User: The target is a DUF3347 domain-containing protein from Acidobacteriota, possibly a single domain of it: MTSFRFTTIVAAFVLSAMSLPAAQEGTTAAQAFEHYEAVRTALAGDTLKEVDTHAKALTPLAEELAGPAARKAGEQLASAKDIEAARLQFGTLSEALVPKFMEADLPGVKGFMCEMKKKPWVQQGEKVENPYYGKSMATCGTPMKAAK

The starting design is a 64-residue minibinder: MKEYYAKMVLQVGEKIYIHPIKTNDKERFLKLLREVLDFVEEKLKEYGPLVRLREFVVEEKEIQ

Co-folded model of the target and the binder:
């Protein structure tokens, strides 16, 4: 009576769920932030240069992150005819997107509140450059979610 | 050419607000100055005894 026992030395394949909806949304947030930051930088510098181009690219990503109200604000930003109209729509867009950018925890991205306009924004880095007032009040901004 | 500067430092309890203005546009300067003062009024109405105006500077400079 010969019983051979094939001890299966099958390495346990730990199947990791590497593709999660949160990972896809994080990638969308990173892509959206590139266009958002370009718009923020332009408005902080008192210019509309390339704002329409970046707002158009941002709009479908904004809808994916934050729904149809964000899409609408992105479209109105892209069609804004003066910088005050652009800043108004950027503020509306920021109210929808800032929570999504903060949740995505993008490297070096910091959140701020404009206390006088009562509008949030995010930007790369800690050097406050307010998009709502531009150079006239560039340093106006209160950090959101400051480190403990 | 003229440059207009203002700086407001307002304490509300333990919180400090700092609102500097810098522009060469007089009408924009006056508009922003009114907005800063409206902010002070808002804090006075809401927080009364906790509000202290620490600094308020207004300057005009001639620049090249």

Where do they meet?

Advisor: Mostly along target loops, at Glu115 to Lys117 and between Tyr133 and Thr142, plus Lys118 on a strand. The binder presents its second strand and first helix. All structures here are computed, and each effect reflects a prediction model's score for the interface, with nothing measured. Each step is compared with the parent, the best design so far.

User: What does H19L do? Binder His19, on the second strand, lies against target Met116 and Met137.

Advisor: It is predicted to bind better and becomes the parent. Leu19 touches only Met116, so the gain probably comes from giving that methionine a nonpolar partner of suitable shape.

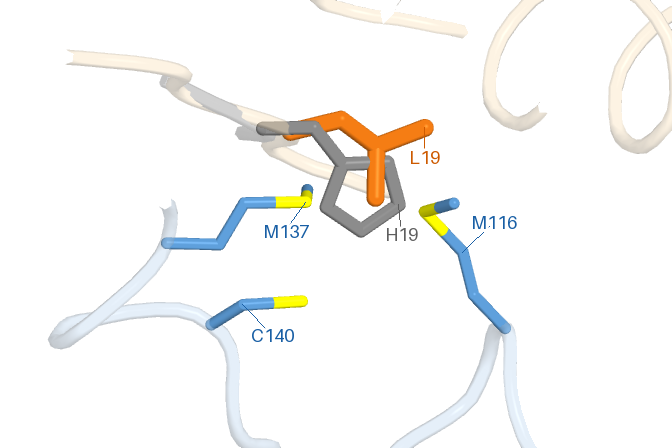
H19L with target Met116, Met137 and Cys140, showing the old side chain in gray, the new one in orange and target residues in blue. Throughout, dashed lines are the polar contacts of just the one model drawn; the discussion ignores those that don't recur across predictions.

User: And F39Y, where the binder's helix meets target Glu115 and Met116?

Advisor: It is inferior by the score, so Phe39 stays. Tyrosine keeps both contacts, which leaves the loss unexplained, though its hydroxyl may be costly to bury.

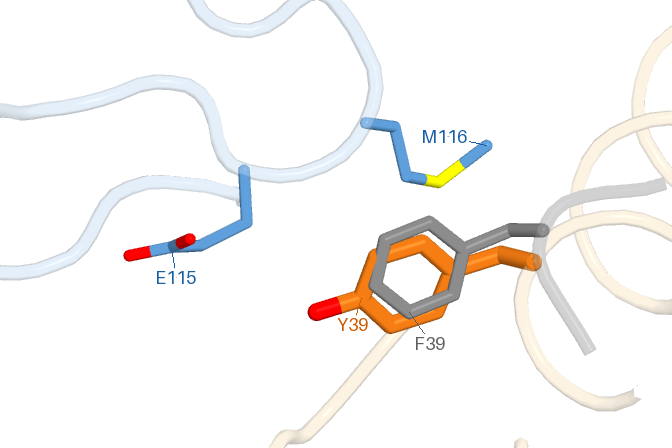
F39Y beside target Glu115 and Met116.

User: Binder Leu32, also on the helix, rests against target Tyr133 and Met137. What about L32M?

Advisor: The substitution is predicted to destabilize the complex greatly and is dropped. Met32 keeps both partners and reaches target Ser136, while binder Arg28 loses its packing against that serine. The longer, more flexible chain may disturb a fit that suits branched leucine.

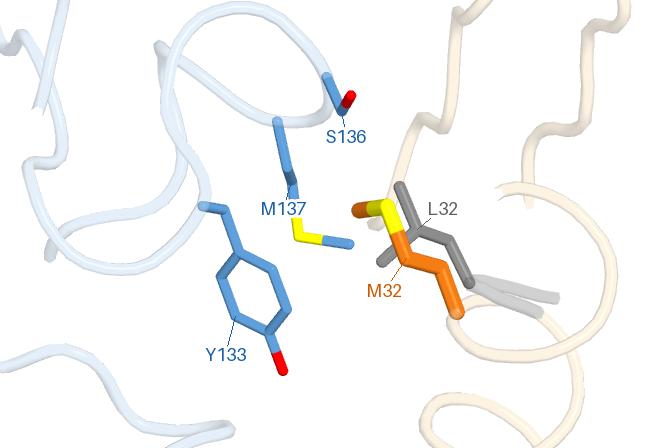
L32M with target Tyr133, Ser136 and Met137.

User: Next come R28S and K31Y on the helix. Binder Arg28 hydrogen-bonds to target Ser136 and the Tyr133 backbone, but sits near the like charge of target Arg87. Binder Lys31 has no lasting target contact.

Advisor: The pair is predicted to bind worse, and the parent stands. Neither new residue holds on to the target. Losing the arginine's hydrogen bonds is a plausible cause, although Tyr31 could contribute.

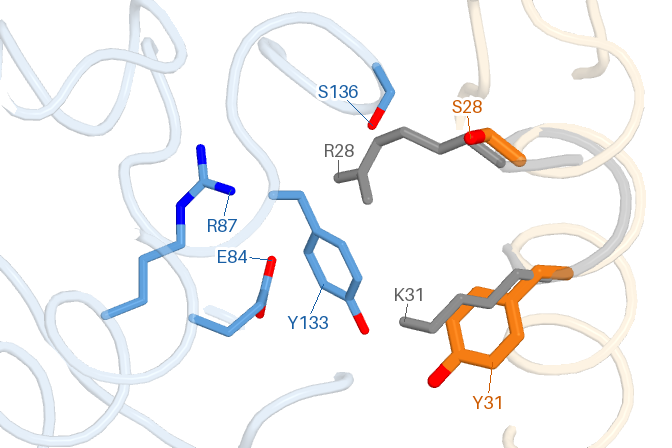
R28S and K31Y with target Glu84, Arg87, Tyr133 and Ser136.

User: Does I63V matter? Binder Ile63 is on the third strand, clear of the target.

Advisor: The score is essentially unchanged, and Ile63 is retained. Valine makes no contact either, consistent with a mild change outside the interface.

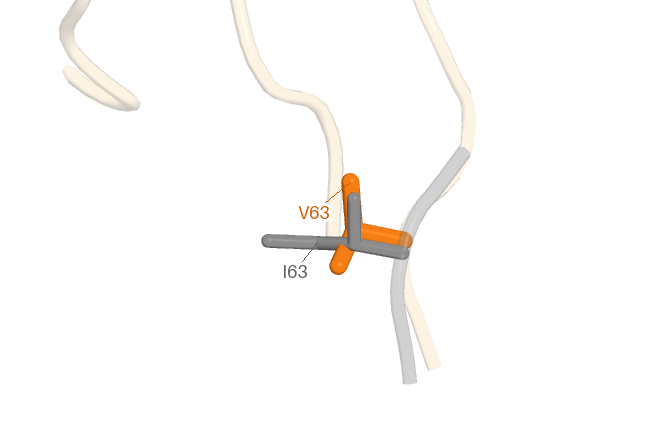
I63V, with no target residue near enough to draw.

User: What if K31E accompanies L32M? In the binder, Lys31 is free of the target, while Leu32 touches target Tyr133 and Met137.

Advisor: This design is far inferior by the score and is set aside. Glu31 finds no partner, Met32 keeps leucine's partners, and Arg28 again loses its packing against target Ser136. Since L32M alone costs so much, it probably accounts for this loss too.

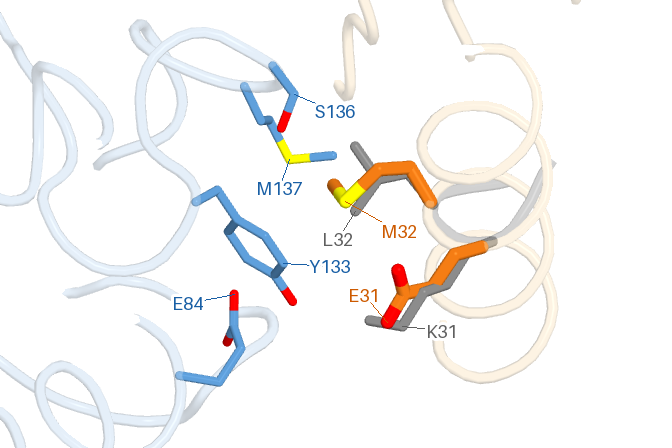
K31E and L32M with target Glu84, Tyr133, Ser136 and Met137.

User: How about P20E with L50K? Binder Pro20 only grazes target Ser136, Met137 and Thr139, and binder Leu50 is in a loop off the interface.

Advisor: Together they are predicted to stabilize the complex, and both enter the parent. Glu20 hydrogen-bonds to target Thr139, while Lys50 makes no contact. The new bond is the likelier explanation, but this step cannot separate the two.

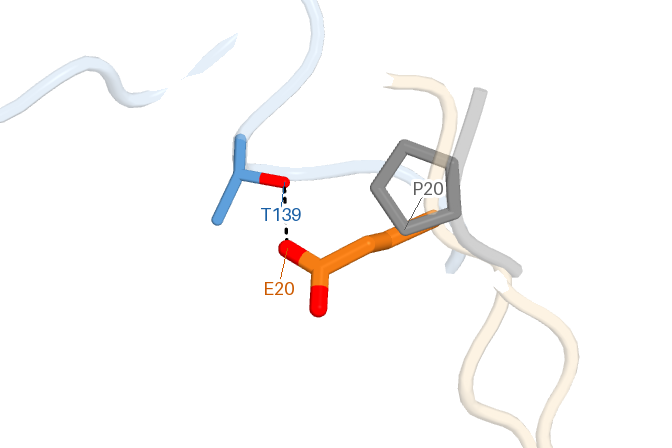
P20E beside target Thr139.

User: Then L19M and E20N? Binder Leu19 contacts target Met116, and Glu20 has that bond to Thr139.

Advisor: Predicted binding is worse, so neither is kept. Met19 adds contact with target Met137, and Asn20 still bonds to Thr139. The contacts offer no clear explanation, though methionine's flexibility or the loss of glutamate's reach and charge might matter.

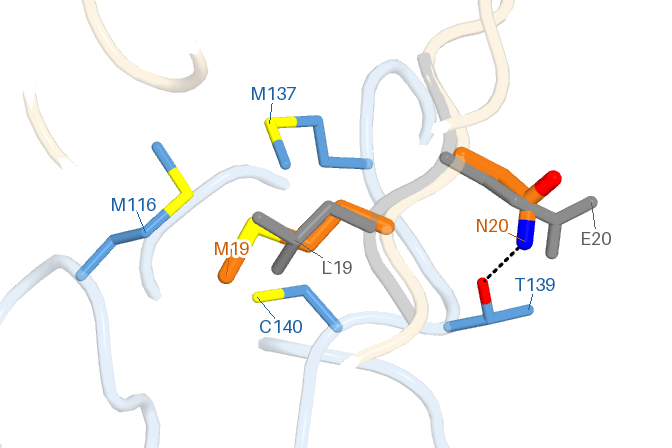
L19M and E20N with target Met116, Met137, Thr139 and Cys140.

User: What happens with Y17L and R28N? Binder Tyr17, on the second strand, leans on target Glu115. Arg28 bonds to target Tyr133 and Ser136, close to Arg87.

Advisor: The result is superior by the score and becomes the parent. Leu17 still meets Glu115, and Asn28 keeps a hydrogen bond to Ser136 without putting a positive charge near Arg87. Asparagine may relieve repulsion while preserving a bond that serine does not make, but Leu17 could share the credit.

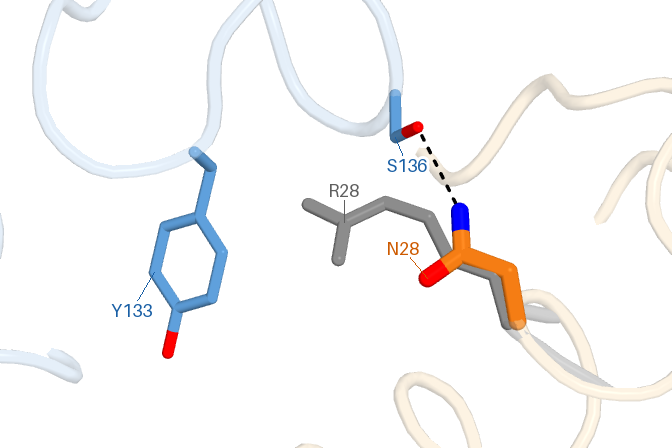
R28N with target Tyr133 and Ser136.

User: Consider E20L with I21N. Binder Glu20 bonds to target Thr139, and its strand neighbor Ile21 nestles against target Met137.

Advisor: The pair is predicted to bind far worse and is discarded. The model cannot place this binder reliably, so there are no new contacts to interpret. Leucine lacks a polar side chain for Thr139, and asparagine is a polar partner for a greasy methionine, so either could be responsible.

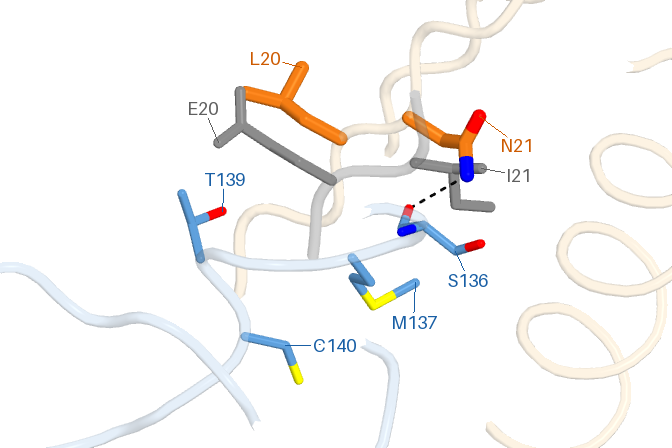
E20L and I21N with target Ser136, Met137, Thr139 and Cys140.

User: And E20D with N28D? The binder's current residues hydrogen-bond to target Thr139 and Ser136, respectively.

Advisor: These are predicted to destabilize the complex, leaving the parent as it is. Both aspartates keep those bonds, so the contact pattern does not explain it. Shorter reach at position 20 or a new charge at 28 may be unfavorable.

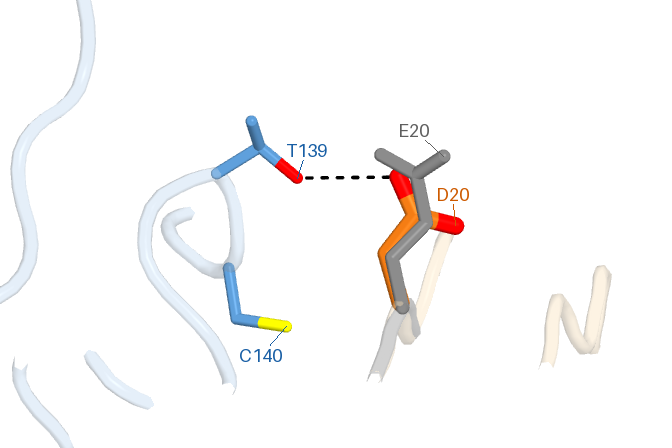
E20D with target Thr139 and Cys140.

User: What about E35V and F39I on the helix? Binder Glu35 hydrogen-bonds to target Tyr133, and Phe39 covers target Glu115 and Met116.

Advisor: By the score, the design is far inferior, and it is not carried forward. Val35 and Ile39 both touch Met116, but their predecessors' contacts with Tyr133 and Glu115 disappear. Binder Val36 loses Met116, and the salt bridge to Glu115 passes from binder Lys15 to Lys43, which also sits near the positive charge of target Lys118. Losing a hydrogen bond and a broad ring together seems to rearrange this patch.

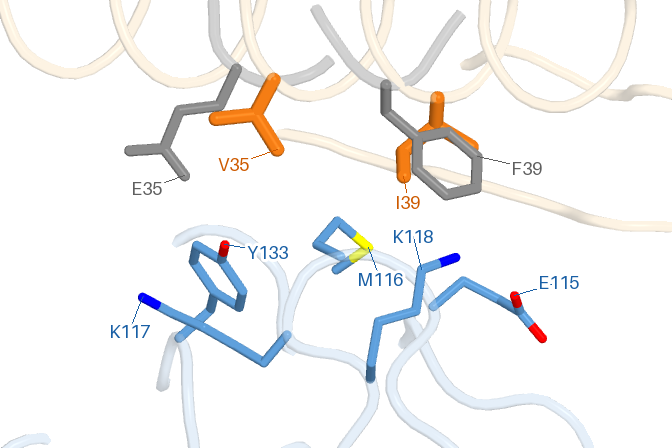
E35V and F39I with target Glu115, Met116, Lys117, Lys118 and Tyr133.

User: What does E20P do alone, returning proline where the binder's glutamate bonds to target Thr139?

Advisor: It is predicted to bind worse, so Glu20 remains. Proline rests against target Thr139 and Cys140 without the hydrogen bond. With Lys50 still present, this isolates glutamate's advantage over proline, plausibly from that bond or a better fit to the strand.

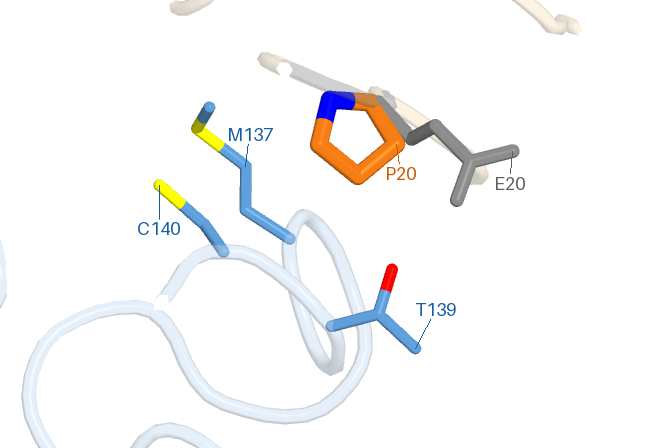
E20P with target Met137, Thr139 and Cys140.

User: How do I21G and T23H fare? Binder Ile21 contacts target Met137, and Thr23, further along the strand, just brushes target Ser136.

Advisor: They are predicted to destabilize the complex severely, and both are dropped. Gly21 only skims Ser136 and Met137, while His23 presses against Ser136. Binder Leu19 gains Met137 and Leu32 gains Ser136, but Asn28 loses its hydrogen bond. Removing isoleucine probably leaves a gap and loosens the strand, though histidine may also intrude.

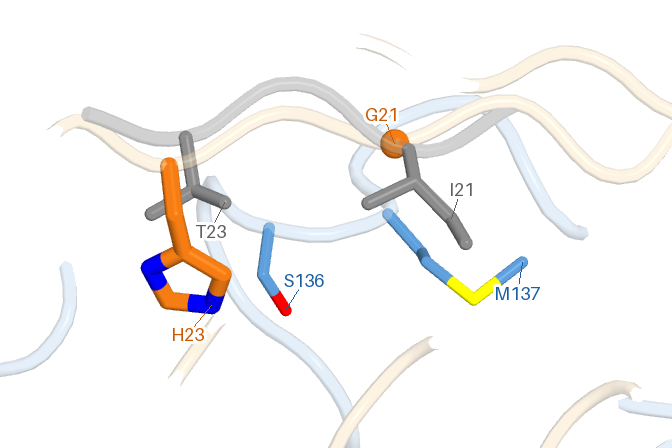
I21G and T23H with target Ser136 and Met137.

User: What about L19F, where the binder's leucine sits against target Met116?

Advisor: It scores as inferior, so Leu19 is kept. Phe19 touches Met116 and also target Cys140, and binder Leu32 picks up target Ser136. As with histidine and methionine at 19, wider contact does not bring a better prediction, which suggests that leucine's compact shape fits best.

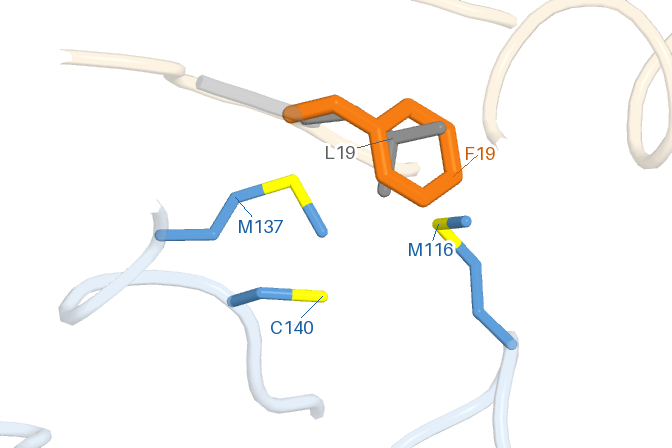
L19F with target Met116, Met137 and Cys140.

User: And E20I with F39I? Binder Glu20 bonds to target Thr139, while Phe39 lies over target Glu115 and Met116.

Advisor: Predicted binding is far worse, and the parent is unchanged. No dependable bound arrangement emerges. Both designs containing Ile39 lose heavily, as do both with leucine or isoleucine at 20, but none of these substitutions appears alone.

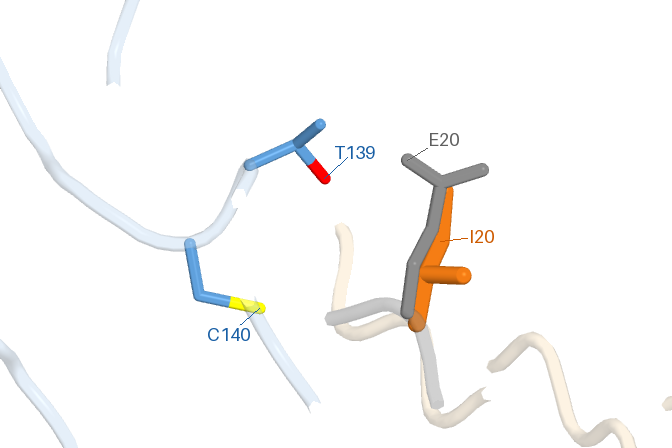
E20I with target Thr139 and Cys140.

User: Which design is best overall?

Advisor: The one carrying Y17L, H19L, P20E, R28N and L50K. It is far superior to the start by the score, and its interface is confidently predicted: MKEYYAKMVLQVGEKILILEIKTNDKENFLKLLREVLDFVEEKLKEYGPKVRLREFVVEEKEIQ

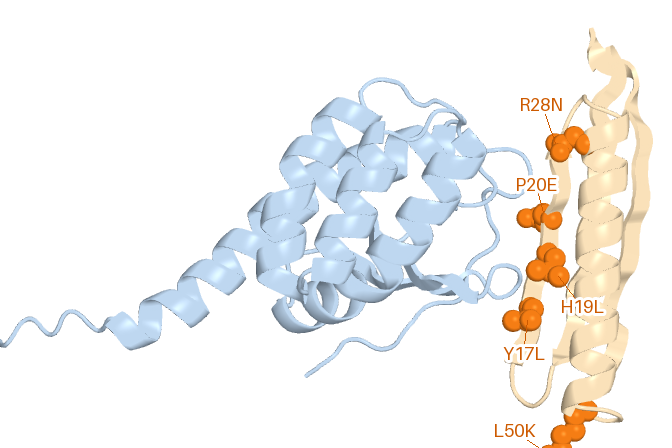
The whole final complex, with the target pale blue, the binder pale orange and side chains that differ from the start as orange spheres.

User: What does this target want from a binder?

Advisor: The predictions favor well-fitted nonpolar side chains around target Met116 and Met137: binder Leu19, Val36 and Phe39 at the first, Ile21 and Leu32 at the second. Single substitutions directly support leucine at 19 and 32 and phenylalanine at 39.

Around that core, they favor hydrogen bonds from binder Glu20 to target Thr139, Asn28 to Ser136 and Glu35 to Tyr133, with the evidence clearest for Glu20. The best model also pairs the backbones of binder Lys22 and target Ser136, rests binder Leu17 against target Glu115, and has salt bridges from binder Lys15 to Glu115 and binder Glu42 to target Lys118. None of these is tested in isolation.

The predictions disfavor histidine or phenylalanine at binder position 19, proline at 20, methionine at 32 and tyrosine at 39. On the weaker evidence of paired substitutions, they also disfavor shorter or nonpolar replacements at 20, glycine or asparagine at 21, serine or aspartate at 28, valine at 35 and isoleucine at 39.